# Fitting an antibody to a DUF6922 domain

A loop tryptophan was the landmark of this site on a DUF6922 domain-containing protein from Bacteroidota, with acidic and basic side chains nearby. The binder was an antibody Fv. All structures and binding effects described here were computed, not measured.

Target sequence: MEAAAEKSADNIATIFPKELFWDVNPSHLDVQEDKDLIIPRALYATTESTFTSDIMRLERLYKRTEIVKELKSTKERISNMVCTMVAKRYQIKHFSRY

Starting design: VH: QVQLQESGPGLVKPSETLSLTCTVSGFSVTDYALHWVRQAPGKGLEWLGVIATDGGTAYNTPFTSRLTISVDTSKNQFSLKLSSVTAADTAVYYCARMTRYALDHWGQGTLVTVSS VL: EIVLTQSPDFQSVTPKEKVTITCRASQSDGGSLHWYQQKPDQSPKLLIKHADTLESGIPSRFSGSGSGTDFTLTINSLEAEDAATYYCQQEDNPLVTFGQGTKLEIK

Predicted starting complex, target first:
Amino acid sequence: MEAAAEKSADNIATIFPKELFWDVNPSHLDVQEDKDLIIPRALYATTESTFTSDIMRLERLYKRTEIVKELKSTKERISNMVCTMVAKRYQIKHFSRY
Amino acid sequence: QVQLQESGPGLVKPSETLSLTCTVSGFSVTDYALHWVRQAPGKGLEWLGVIATDGGTAYNTPFTSRLTISVDTSKNQFSLKLSSVTAADTAVYYCARMTRYALDHWGQGTLVTVSS
Amino acid sequence: EIVLTQSPDFQSVTPKEKVTITCRASQSDGGSLHWYQQKPDQSPKLLIKHADTLESGIPSRFSGSGSGTDFTLTINSLEAEDAATYYCQQEDNPLVTFGQGTKLEIK
């Protein structure tokens, strides 16, 4: 049981492009403990044309409330464009990172 | 315990290549972005470059033609080569590890003097 | 490229006083700002990450604040061991930039 939980951390490295995690090895990230890193990084390189694909990939791992919470509080560099698209998709008040 | 340690010659002649190695312990060289930073005597910190977890590199603009950063995973080391050195390259050289944009662990530094 | 300008370059301070050091970024890009302490003949040490988050093991007399282009490091009730040079740093994916440094000396 515990070994299976440790192996699920490798899923981040296979789910997301490795370029999003240039500063840490994504095979060592845990879906629950590291969501404050994973959620913003999943959308770091997102454009208008990739948004639907990128956000759906993230939604397979996290609830919308978790995604919104982490994006509102993150110190990771995500664009205000991404914040706008998330707010539109989830029908919530517009927010920006800074 | 996370540690980084610079090694290499303390004296390099002008026009030659400065070569340094950073040996790390407590983590794998492929687990974090790894940086080289230098400090000329009495001066501030100057960022030289980085090697990312996937082996990609980026260098500070003045050094792009002279600097190479590489990793040796079998020795758990990463290295700096700076070609065509002059006296202006005399500095203490640090290796450092980055986590979430901050350089959270540094080596002790090694002084390299460029002198004929 | 981001340029980080610190103020002051040098300050002579009395123990127990409050000290404020500023760092100004040439542009606001959303990058996080970090603070380092370097004592004489030592490596830099991370004090504060992401503008306001104290690194583990750093005394609570240190604090950071700011956003955008203007950032502040504060030392409440300075101690003699705080005599050092302080640097701010930002990352501008992938480039790293340091401020020129602020040297604090104890009177």

Numbering runs sequentially along each chain. Each variant was compared with the reference, the best design up to that point.

## The acidic patch and its neighbouring loops

The variant with heavy-chain Arg100Tyr and light-chain Gly30Glu was modelled as a far weaker binder. The arginine had formed salt bridges with target Asp36 and Glu76, and the glycine backbone had bonded to target Tyr98. No reliable pose emerged, so lost charge pairing was only a possible cause.

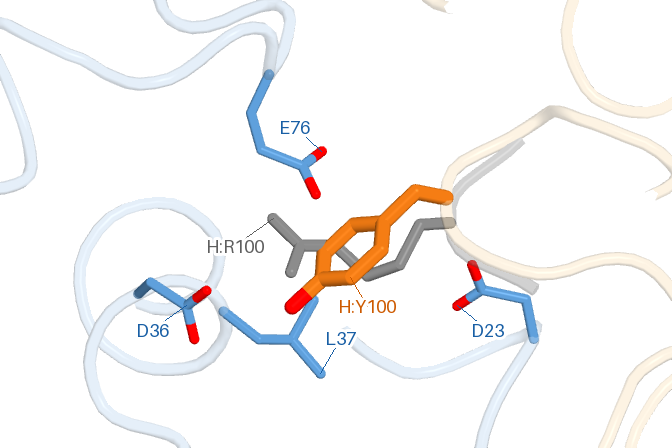
Heavy-chain Arg100Tyr beside target Asp36 and Glu76, with the old side chain gray, the new one orange and target residues blue. Throughout, dashed lines are the polar contacts of just the one model drawn; the text counts only contacts that most of the models share.

Predicted binding was preserved under heavy-chain Asp54Ser and light-chain Ser32Ile. Neither residue at heavy-chain 54 steadily touched the target. The isoleucine traded serine's hydrogen bond to the target Lys75 backbone for packing against Lys75 and Glu76.

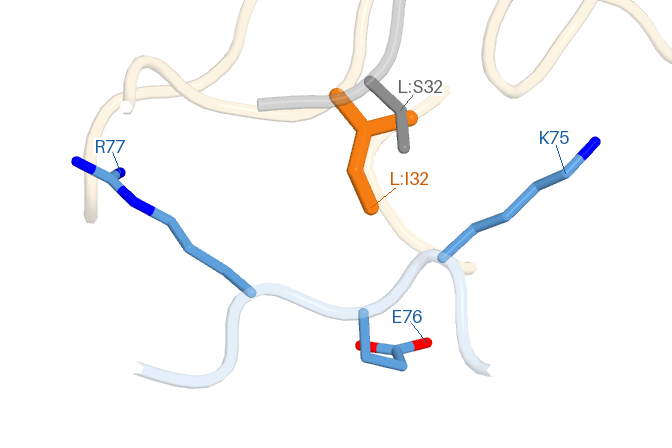
Light-chain Ser32Ile with target Lys75, Glu76 and Arg77.

Heavy-chain Tyr101Val with light-chain Ser32Glu roughly matched the reference in the predictions. Valine kept tyrosine's contact with target Trp22, lost its hydrogen bond to Glu76, and bonded through its backbone to Asp23. The new glutamate bonded to the target Glu76 backbone, despite their like charges.

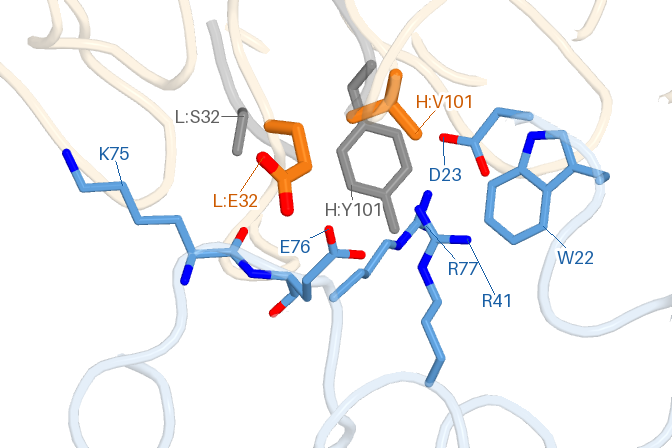
Heavy-chain Tyr101Val and light-chain Ser32Glu with target Trp22, Asp23 and Glu76.

Heavy-chain Thr53Val and Arg100Tyr were predicted to disfavor complex formation. Valine lacked the hydroxyl that had bonded to the backbone of target Phe21 and Trp22, and tyrosine lacked arginine's charge. The complex could not be modelled with confidence, leaving the new contacts unknown.

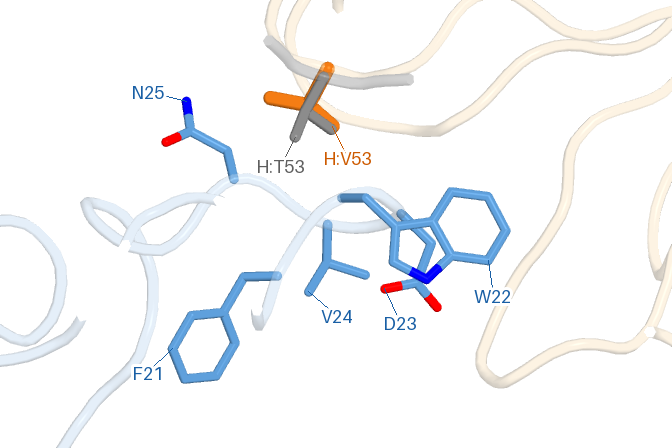
Heavy-chain Thr53Val beside target Phe21 through Asn25.

The variant carrying heavy-chain Thr99His and light-chain Glu91Phe seemed no different as a binder when modelled. Histidine lost threonine's glancing contact with target Asp23. Phenylalanine rested against target Trp22, whereas glutamate had only brushed Arg77, so an added aromatic contact did not guarantee a gain.

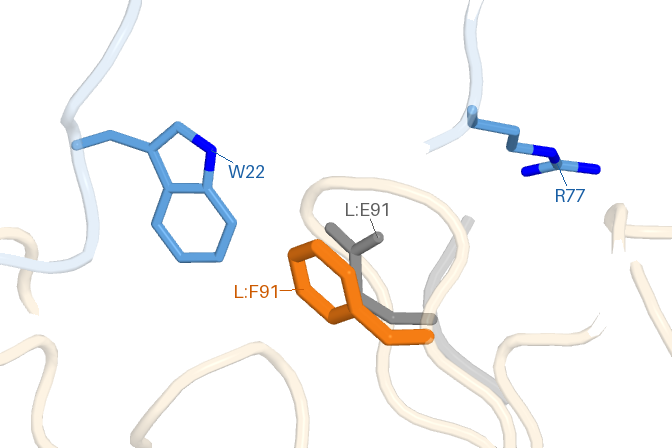
Light-chain Glu91Phe with target Trp22 and Arg77.

Computed binding was severely impaired under heavy-chain Arg100Lys and light-chain His50Glu. Lysine kept the charge but lacked arginine's broad hydrogen-bonding group, while glutamate replaced a ring that had lain against target Lys75. Either could have mattered, and there was no dependable pose to help decide.

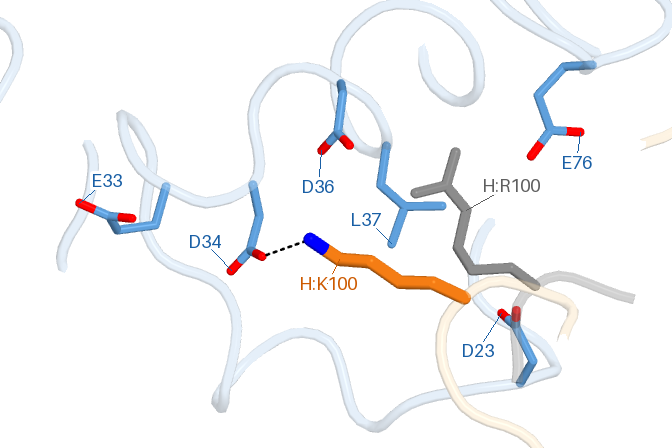
Heavy-chain Arg100Lys with target Asp34, Asp36 and Glu76.

## Between target Trp22 and Arg77

Light-chain Ser32Ile and Asp92Tyr ranked about level with the reference in predicted binding. Tyrosine gave up aspartate's salt bridge to target Arg77, while isoleucine packed against that arginine in place of serine's bond to Lys75. The bridge appeared dispensable, or the packing compensated.

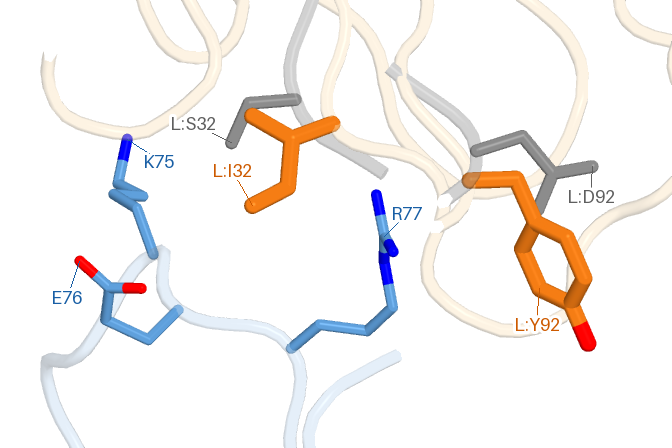
Light-chain Ser32Ile and Asp92Tyr with target Lys75 and Arg77.

Light-chain Glu91Met and Pro94Lys were predicted to favor complex formation. The glutamate had only grazed target Arg77, and the proline had made no lasting contact. Both replacements reached target Trp22, and the methionine backbone bonded to Arg77. Long, flexible side chains can lie along an indole ring, which may have helped. This variant became the reference.

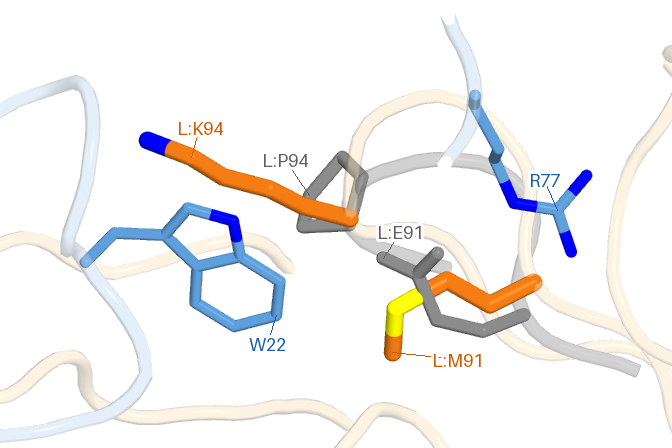
Light-chain Glu91Met and Pro94Lys with target Trp22 and Arg77.

With heavy-chain Thr53Val and Tyr101Arg, the modelled binder seemed about as strong. Valine lost the hydroxyl's hydrogen bonds but kept the packing and the backbone bond to target Trp22. Arginine shed tyrosine's contacts and sat near the like-charged target Arg41 and Arg77. A new salt bridge from heavy-chain Arg100 to target Asp34 may have offset this.

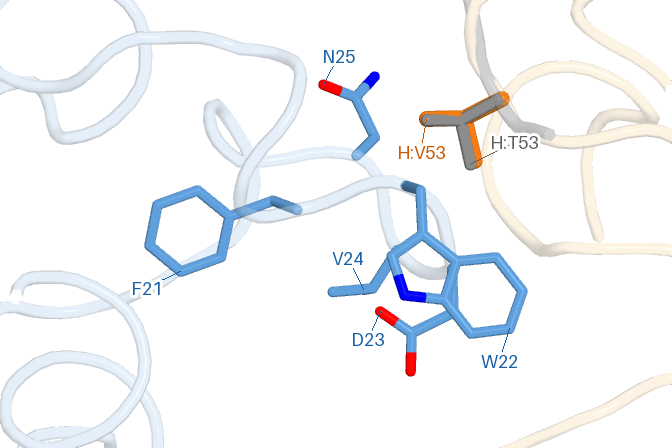
Heavy-chain Thr53Val with target Phe21, Trp22 and Val24.

Predicted binding improved under light-chain Met91Glu and Asp92Leu. The restored glutamate kept methionine's contacts with target Trp22 and Arg77 and added a salt bridge to the latter, a plausible benefit. Leucine, like the aspartate before it, scarcely reached target Arg77. Both swaps were carried forward alongside light-chain Lys94.

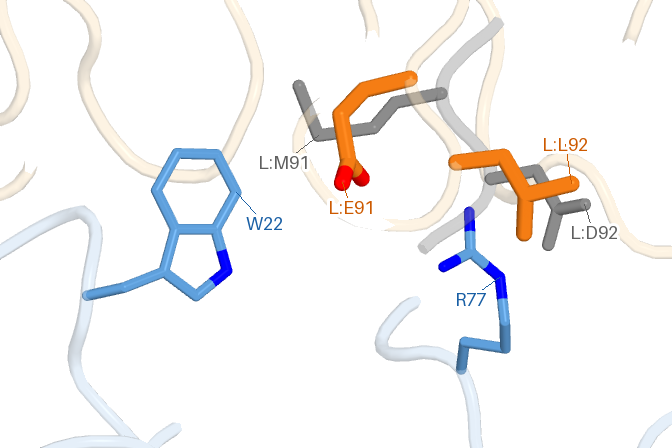
Light-chain Met91Glu and Asp92Leu with target Trp22 and Arg77.

## The heavy-chain loops and the light-chain rim

Heavy-chain Ala52Phe with light-chain Lys94Ile fell far below the reference in the predictions. Phenylalanine touched target Trp22 as alanine had, but isoleucine lost lysine's contact with that ring, and heavy-chain Ala33 lost its own. Crowding on one side or lost support on the other could have been responsible.

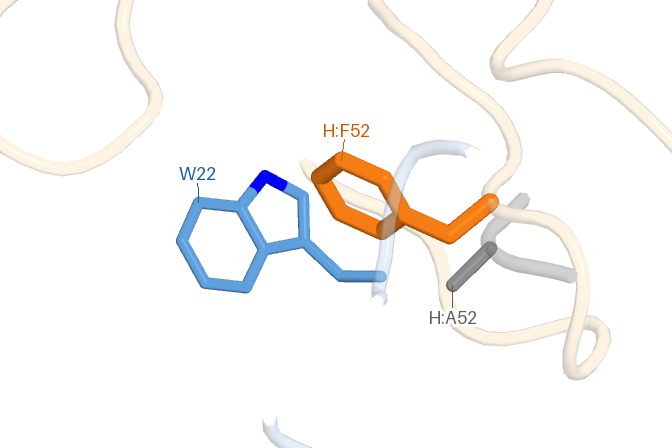
Heavy-chain Ala52Phe with target Trp22.

Heavy-chain Arg100Phe and light-chain Ser32Phe were expected to strongly disfavor complex formation. The heavy-chain ring retained contacts with target Asp23 and Leu37 but could not replace the salt bridges to Asp36 and Glu76. The light-chain ring added packing against target Lys75 and Glu76. Packing apparently substituted poorly for charge pairing here.

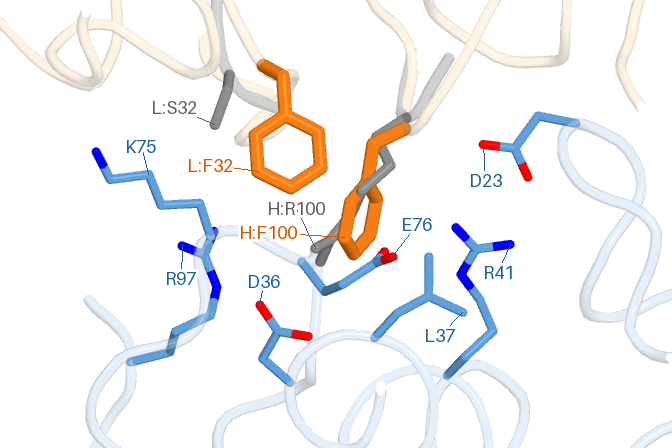
Heavy-chain Arg100Phe and light-chain Ser32Phe with target Asp36, Leu37, Lys75 and Glu76.

The heavy-chain Ala33His and Arg100His variant was a far weaker binder by prediction. Alanine had nestled against target Trp22 and Asp23, where histidine might not fit, and a mostly neutral histidine would poorly replace arginine's salt bridges. No trustworthy pose was available to check either idea.

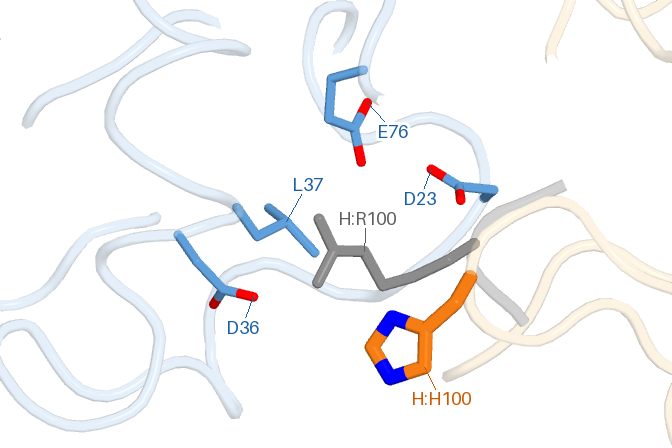
Heavy-chain Arg100His, laid onto the reference's pose, with target Asp36 and Glu76.

Computed binding improved under heavy-chain Thr99Asn and light-chain Asp29Ile. Asparagine lightly touched target Asp23 and Val24, where threonine had made no steady contact, and isoleucine kept aspartate's backbone bond to target Arg77. These contacts explained little, but neighbours shifted: heavy-chain Arg100 exchanged target Glu76 for Asp34, and heavy-chain Tyr101 lost its bond to target Glu76 while engaging Asp23. The pair joined the reference.

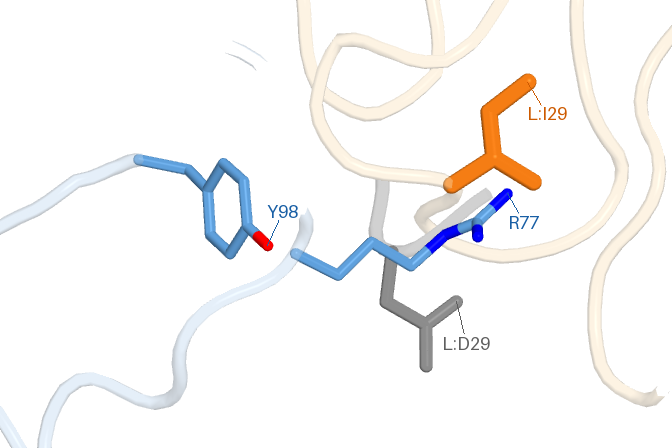
Light-chain Asp29Ile with target Arg77 and Tyr98.

Heavy-chain Met98Lys with light-chain Glu91Gln underperformed the reference in modelled binding. Lysine replaced methionine's packing on target Asp23 with a salt bridge, but brought its charge near target Arg41. Glutamine stayed against target Trp22 without glutamate's bridge to Arg77. The cost could have come from either change in charge.

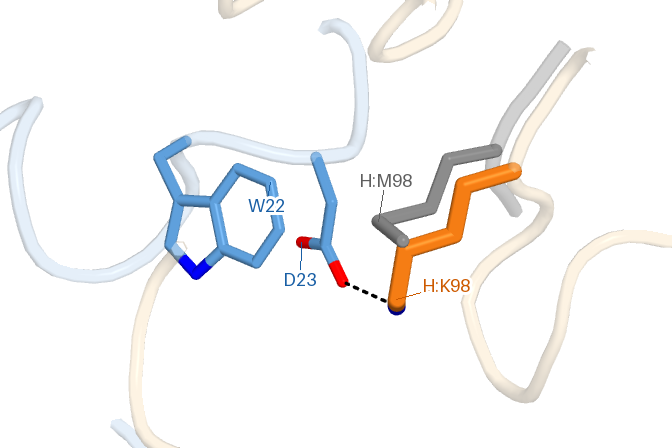
Heavy-chain Met98Lys with target Trp22 and Asp23.

Heavy-chain Tyr32Asp and light-chain Leu92Pro were predicted to weigh heavily against complex formation. Tyrosine had covered target Val24, and leucine had by then settled against Arg77. Their replacements made only marginal contacts, and heavy-chain Thr53 stopped packing against target Trp22 and Asp23, suggesting a looser fit.

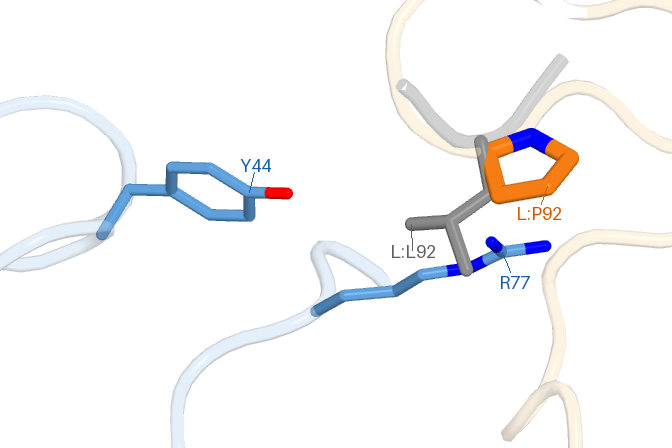
Light-chain Leu92Pro with target Tyr44 and Arg77.

The variant with heavy-chain Ala52Trp and light-chain His50Glu was modelled as a much weaker binder. The new tryptophan reached target Asp23 as well as Trp22, but heavy-chain Ala33 and Thr53 lost their packing on Trp22, again suggesting crowding. Glutamate lay against target Lys75 as histidine had, without forming a salt bridge.

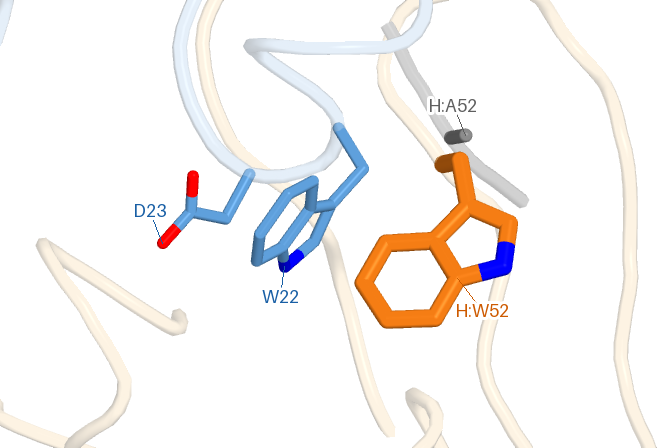
Heavy-chain Ala52Trp with target Trp22 and Asp23.

Predicted binding was impaired under heavy-chain Thr53Tyr and Arg100Trp. Tyrosine extended the packing to target Phe21 and Pro26 but lost threonine's hydrogen bonds. Tryptophan bonded to target Glu76 while forfeiting arginine's salt bridges to Asp34 and Asp36. Larger rings seemingly did not repay those polar losses.

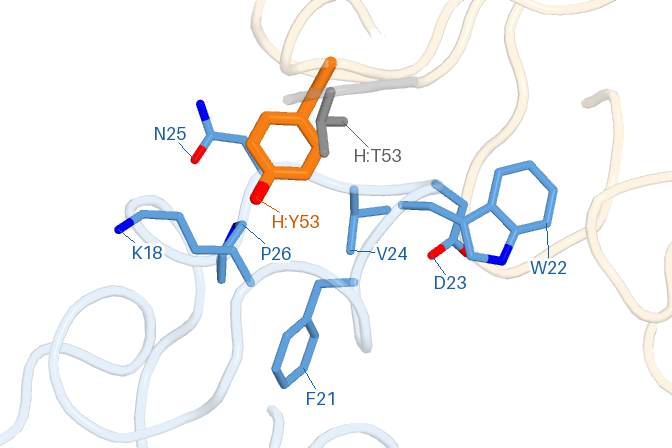
Heavy-chain Thr53Tyr with target Phe21, Trp22 and Pro26.

## The interface as a whole

The best design carried heavy-chain Thr99Asn and light-chain Asp29Ile, Asp92Leu and Pro94Lys. It was predicted to bind far better than the start, with a confidently modelled interface.

Final design: VH: QVQLQESGPGLVKPSETLSLTCTVSGFSVTDYALHWVRQAPGKGLEWLGVIATDGGTAYNTPFTSRLTISVDTSKNQFSLKLSSVTAADTAVYYCARMNRYALDHWGQGTLVTVSS VL: EIVLTQSPDFQSVTPKEKVTITCRASQSIGGSLHWYQQKPDQSPKLLIKHADTLESGIPSRFSGSGSGTDFTLTINSLEAEDAATYYCQQELNKLVTFGQGTKLEIK

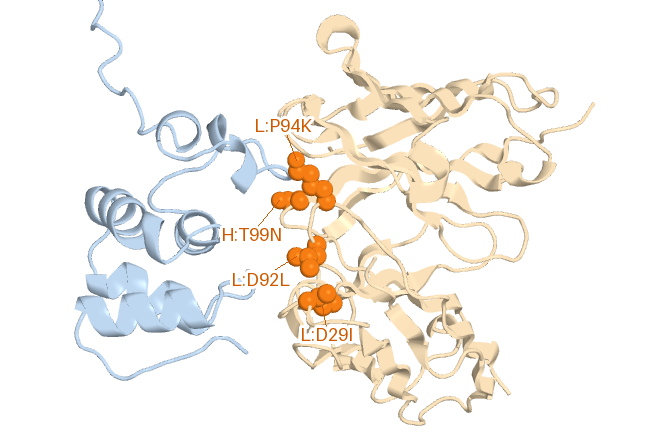
The whole complex, with the target pale blue, the binder pale orange and side chains changed from the start shown as orange spheres.

The predictions favored enclosing target Trp22 with small residues at heavy-chain 33 and 52 and longer side chains at heavy-chain Met98 and light-chain Glu91 and Lys94. Heavy-chain Tyr32 and a compact threonine or valine at heavy-chain 53 supported the same target loop. Heavy-chain Arg100 suited the acidic patch, while light-chain Glu91 and Leu92 offered target Arg77 both an opposite charge and nonpolar packing. Light-chain His50 and Asp52 met target Lys75. Heavy-chain Asn99 and light-chain Ile29 were favored together, for less evident reasons.

The predictions went against every variant that replaced heavy-chain Arg100, enlarged heavy-chain Ala33 or Ala52, or put glutamate at light-chain 50. They also disfavored heavy-chain Asp32 with light-chain Pro92, and heavy-chain Lys98 with light-chain Gln91, whereas heavy-chain 101 appeared tolerant. Because swaps always came in pairs, each single-position preference remained an inference.